# A nanobody against a DUF3108 domain-containing protein

The target is a DUF3108 domain-containing protein from Gammaproteobacteria, and the sequence used here may be a single domain of it. Its binding site combines mostly hydrophobic strand residues with loops that offer hydrogen-bonding groups. The binder is a 112-residue nanobody (VHH). All structures and effects on binding are computed estimates that have not been tested by experiment.

Target sequence: MSTSSRAIICILTLVLVSFSEAQTPPQYSLDYQANANGITAKANRSLILQDDQTLHLNNTLEASLGGHLVTRIEQNSIFEITDNQLRPTIYSYQQTGLAQETQTINYNWGALVAISVENEKRWRIELSSSTFDQLSHQAALQQALINGTPNLEFPVIDEDEIETYRYRAINEEVINTPLGAFNATAVERVRNDEGRSTVFWLANDWQFVLIRMEQTDSGLTIVLELNEGTVEGTAMVPLN

Starting nanobody sequence: EVQLVESGGGLVQAGGSLRLSCVASGISSLSPLMAWYRQPPGNERDWVATIYRDVTLAADSVKGRFTVSRDNAKNTLYLQMNSLEPEDTATYYCWDFVRNIWGQGTLVTVSS

In the starting model, the nanobody uses all three CDRs and part of its framework. Framework residues Y37 and W47 hydrogen-bond to target N37, while W102 hydrogen-bonds to the backbone of target S218. Each mutant is made from, and compared with, the parent sequence, meaning the best design up to that point.

## CDR3 and the target's N37 loop

F97T replaces a CDR3 phenylalanine that rests against target I39. The F97T mutant is predicted to bind far less strongly. It has no reliable modeled position on the target, so its contacts are unknown. A small, polar threonine probably cannot cover the isoleucine as the aromatic ring does.

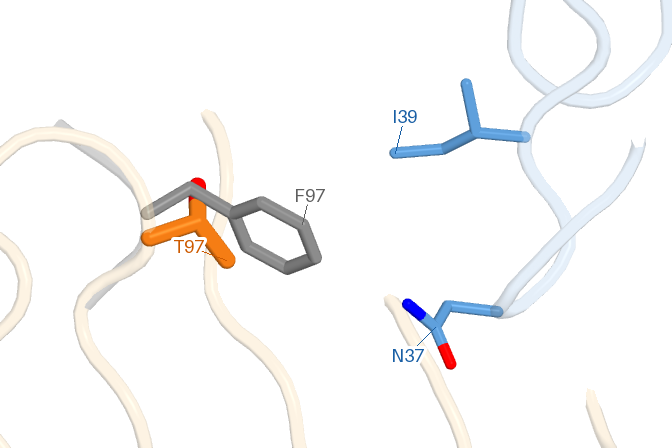
F97T is laid onto the parent's pose near target N37 and I39, with the old side chain in gray, the new one in orange and target residues in blue. These views use one predicted model apiece and draw its polar contacts as dashes; the text follows the consensus of the predictions, so the two can differ.

T50I changes a CDR2 threonine that hydrogen-bonds to the backbone of target N37 and lies against target L65. Here the mutation sharply lowers predicted binding, and no dependable complex emerges. Isoleucine keeps the branched shape but is larger and has no hydroxyl, so a lost hydrogen bond, crowding or both may be responsible.

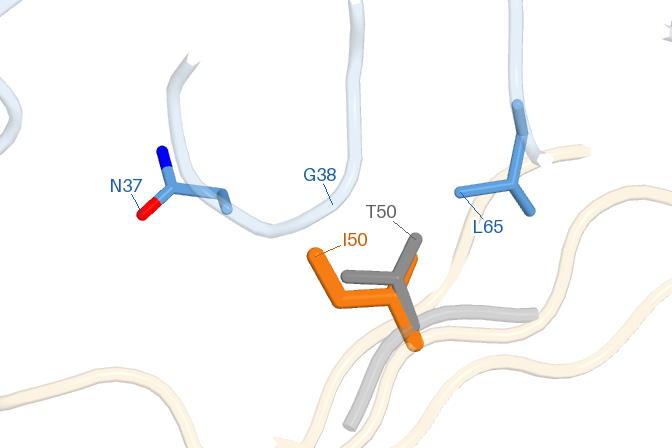
T50I is overlaid on the parent's pose beside target N37, G38 and L65.

N100D puts an acid in place of the CDR3 asparagine that hydrogen-bonds to target D217 and S218. If this mutation is made, the nanobody is expected to bind much worse. Its placement becomes uncertain. Because aspartate and asparagine are nearly the same size, repulsion from the negative charge of target D217 is the likely cause.

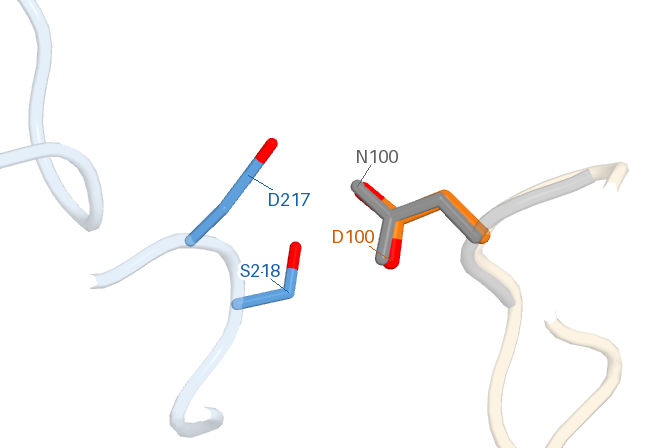
N100D is superimposed on the parent's pose next to target D217 and S218.

## CDR2 beside target L65

I51L alters a CDR2 residue that only grazes target L65. In the presence of I51L, modeled binding appears greatly diminished, with no trustworthy bound arrangement. So faint a contact does not explain the loss. The isoleucine may instead support the shape of CDR2, holding its neighbors T50 and Y52 toward the target.

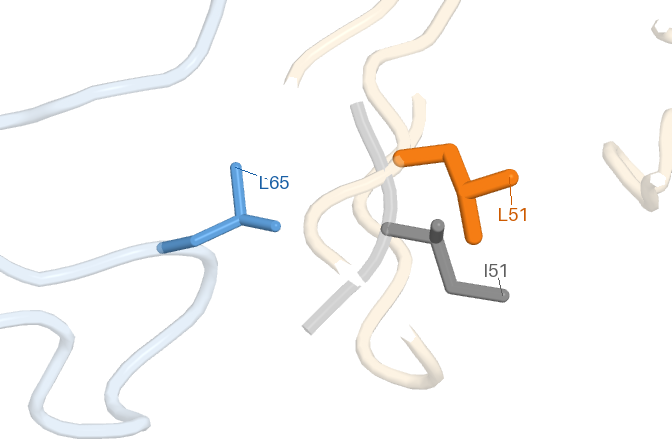
I51L is shown with target L65.

T50M returns to the threonine that bonds to the target's N37 backbone and contacts its L65. The T50M mutant probably binds far less strongly, according to the prediction, and cannot be placed with confidence. Methionine is flexible, but it is long and cannot donate the hydrogen bond, which suggests that hydrophobic contact alone is not enough here.

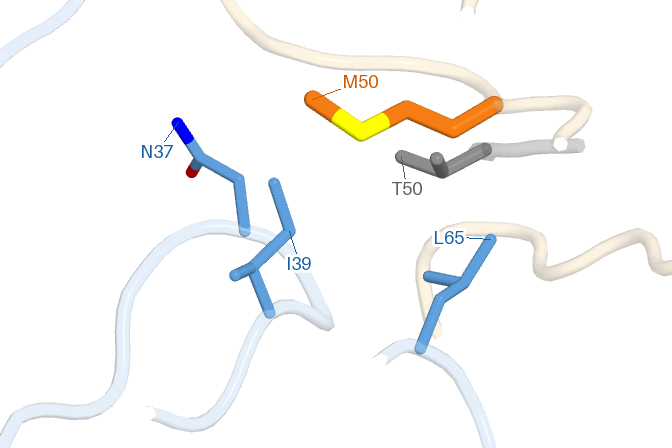
T50M is shown among target N37, I39 and L65.

I51M puts an unbranched side chain in place of the isoleucine at the fringe of target L65. Here computed binding falls steeply, and the geometry of the complex is unresolved. Leucine and methionine are both hydrophobic, so the important feature may be isoleucine's branch next to the backbone, which suits a strand conformation.

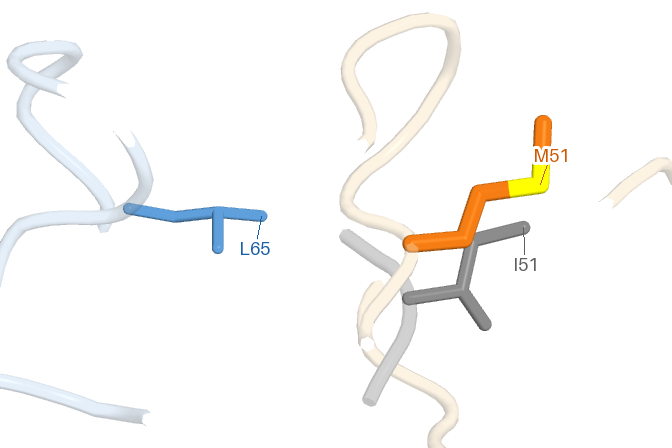
I51M is drawn beside target L65.

T56S removes a methyl group from a CDR2 threonine that has no consistent contact with the target. With this change, the nanobody is predicted to bind better, and the mutant becomes the parent sequence. S56 brushes target L65, while the nanobody's V55 loses its contact with that leucine. This exchange does not clearly explain the gain, although a smaller side chain might let CDR2 settle differently.

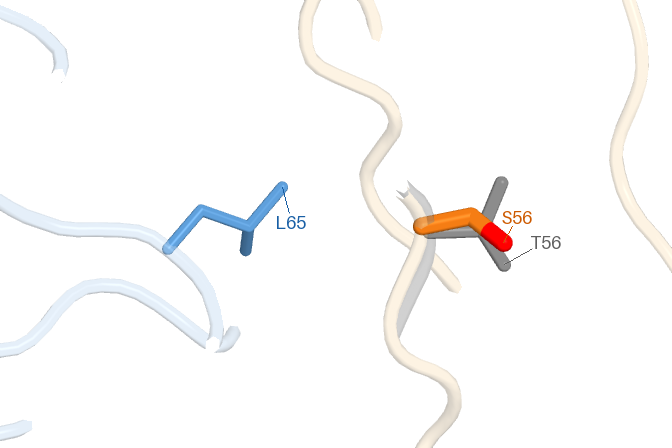
T56S is shown near target L65.

## The hydrophobic patch of target L65, V70 and L98

L33F enlarges a CDR1 leucine that sits against target L98. In its presence, predicted binding appears much weaker than that of the T56S parent. No convincing docked structure results. Phenylalanine is also hydrophobic, so the likely difficulty is fitting a broad, rigid ring into a space suited to leucine.

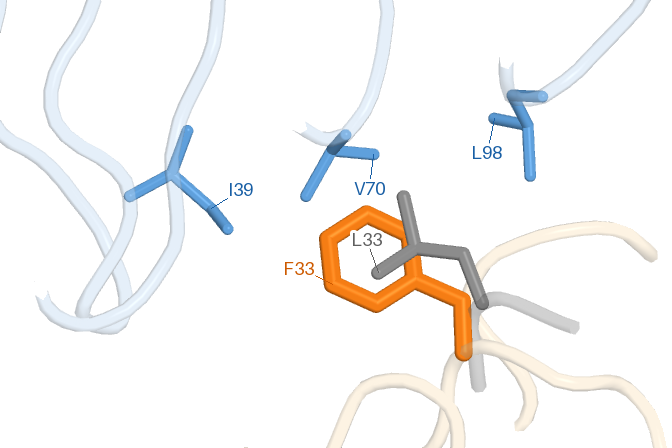
L33F is shown with target I39, V70 and L98.

Y52V shortens a CDR2 tyrosine that, in the current parent, spans target L65, V70 and L98. The Y52V mutant is expected to bind far less strongly. Its contacts cannot be assigned reliably, but valine presumably lacks the reach to cover this patch.

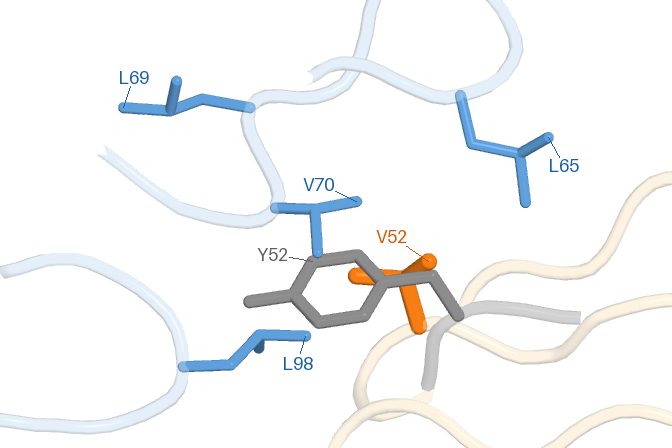
Y52V is drawn with target L65, L69, V70 and L98.

S56L replaces the CDR2 serine that lightly touches target L65. Here the mutation lowers modeled binding. L56 finds no lasting contact with the target, and the nanobody's N100 loses its hydrogen bond to target S218. The added bulk seems to bring no useful packing and may shift how the nanobody sits.

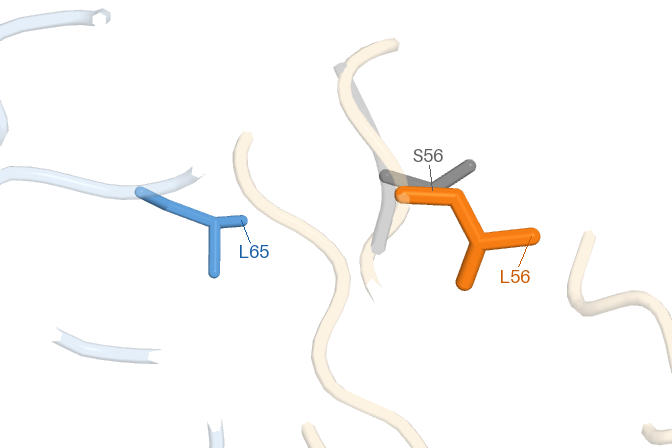
S56L is shown beside target L65.

T50S removes the methyl group but keeps the hydroxyl of the CDR2 threonine that meets the target's N37 backbone and L65. If it is made, the nanobody is predicted to bind worse, though the loss is smaller than those from T50I and T50M. S50 still contacts target L65 but no longer bonds to target N37, and the nanobody's W102 loses its bond to the target's S218 backbone. Threonine's methyl group may therefore help to aim the hydroxyl.

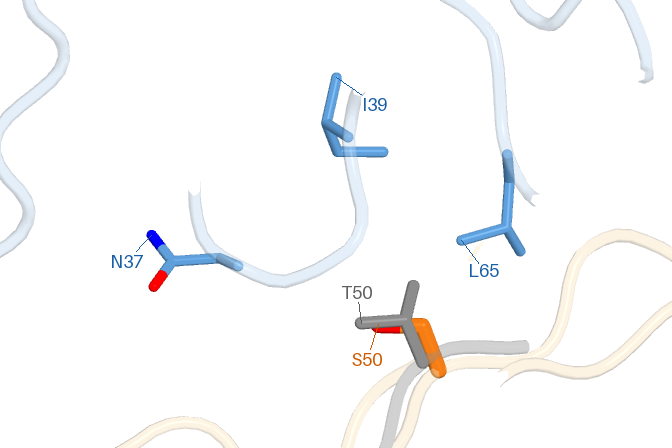
T50S is shown among target N37, I39 and L65.

L33P puts proline in place of the CDR1 leucine that contacts target L98. With proline present, computed binding appears severely reduced, and the mutant has no well-defined place on the target. Proline has less reach and constrains the backbone, and either could disturb CDR1. Together with L33F, this suggests that the position needs a particular shape as well as nonpolar character.

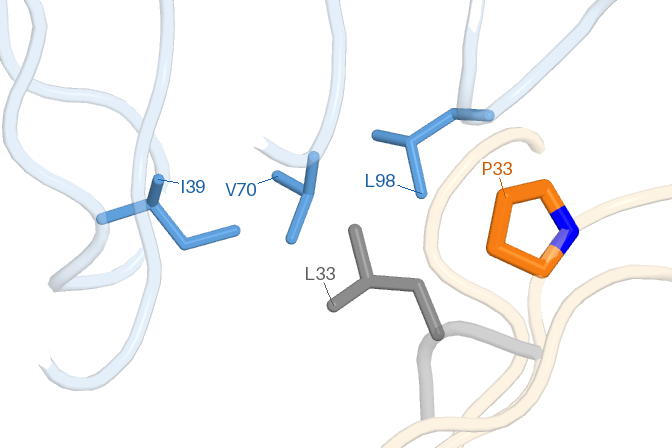
L33P is drawn near target I39, V70 and L98.

## The target's G38 loop and D217–L220 segment

L57I moves the branch point of a CDR2 side chain that lies against target G38 and L65. The L57I mutant is predicted to bind more strongly, so the parent sequence now carries T56S+L57I. I57 keeps those contacts and also reaches target G66. Glycines leave the backbone exposed, and isoleucine may fit that surface more closely.

Elsewhere, the nanobody's P32 gains contact with target L98, and its W102 packs against target L220, as it does in the starting model. Its Y37 stops packing against target N37, and its N100 loses the hydrogen bond to target S218. The gain may thus reflect a small adjustment of the whole interface.

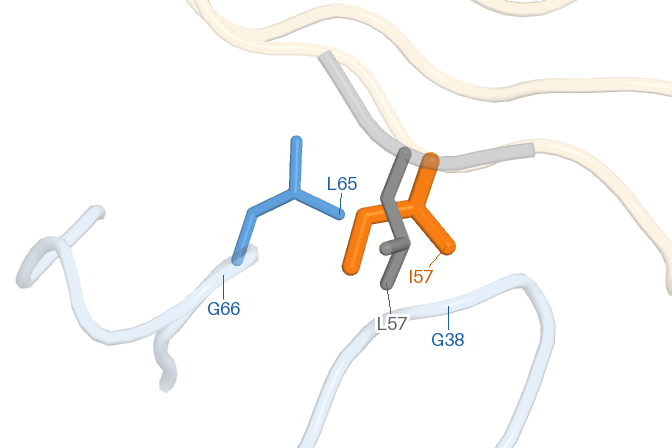
L57I is shown with target G38, L65 and G66.

W95F shrinks a CDR3 tryptophan that rests on target S218 and L220. Here the mutation greatly lowers predicted binding. F95 makes no stable contact with the target, and the nanobody adopts a different pose. The larger indole ring is probably needed to reach this segment and maintain the binding orientation.

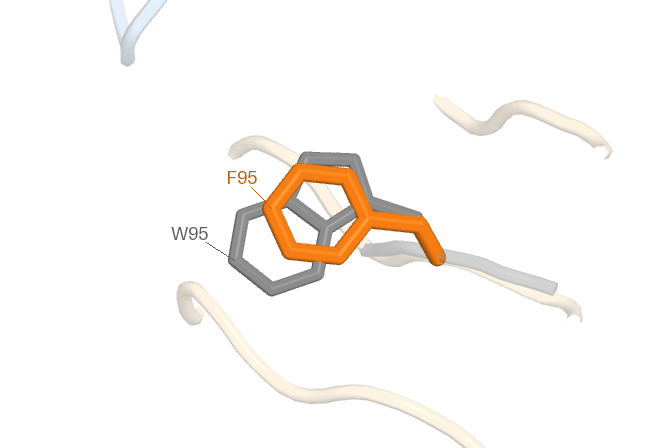
W95F is shown with the parent laid onto the mutant's pose, where no target residue is close enough to be drawn.

N100K gives a positive charge to the CDR3 position whose asparagine now hydrogen-bonds to target D217. If this mutation is made, the nanobody is expected to bind better, and it is carried forward. K100 forms a salt bridge with target D217, while the nanobody's P32 loses its contact with target L98. The opposite results for lysine and aspartate point to charge complementarity as the likely reason.

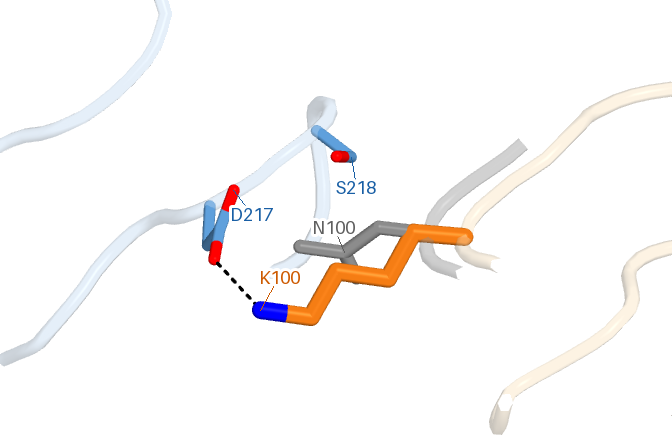
N100K is drawn beside target D217 and S218.

## The whole interface

The best design is T56S+L57I+N100K. It is predicted to bind far better than the starting nanobody, and its interface is modeled with confidence.

Final nanobody sequence: EVQLVESGGGLVQAGGSLRLSCVASGISSLSPLMAWYRQPPGNERDWVATIYRDVSIAADSVKGRFTVSRDNAKNTLYLQMNSLEPEDTATYYCWDFVRKIWGQGTLVTVSS

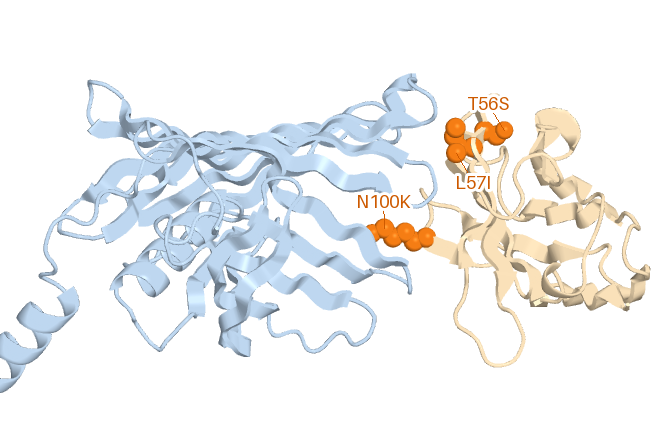
The final complex is shown with the target in pale blue, the nanobody in pale orange and the side chains of T56S+L57I+N100K as orange spheres.

The predictions favor a binder that covers the target's hydrophobic residues with large aromatic side chains: Y52 over target L65 and V70, F97 on target I39, and W95 against target S218 and L220. The smaller replacement tried at each is strongly disfavored. Among aliphatic residues, shape appears to matter, with leucine preferred at nanobody position 33, facing target V70 and L98, and isoleucine at position 57, facing target G38, L65 and G66. Isoleucine at 51 and a small serine at 56 are also favored, despite little direct contact.

For the target's polar groups, the predictions favor threonine at nanobody position 50, bonded to the target's N37 backbone, and lysine at 100, paired with target D217. Framework residues Y37, W47 and W102 supply further modeled hydrogen bonds, although no mutant tests them. The changes to avoid are a negative charge opposite target D217, smaller side chains at the aromatic positions, phenylalanine or proline at 33, leucine at 56, and even conservative replacements of T50 and I51.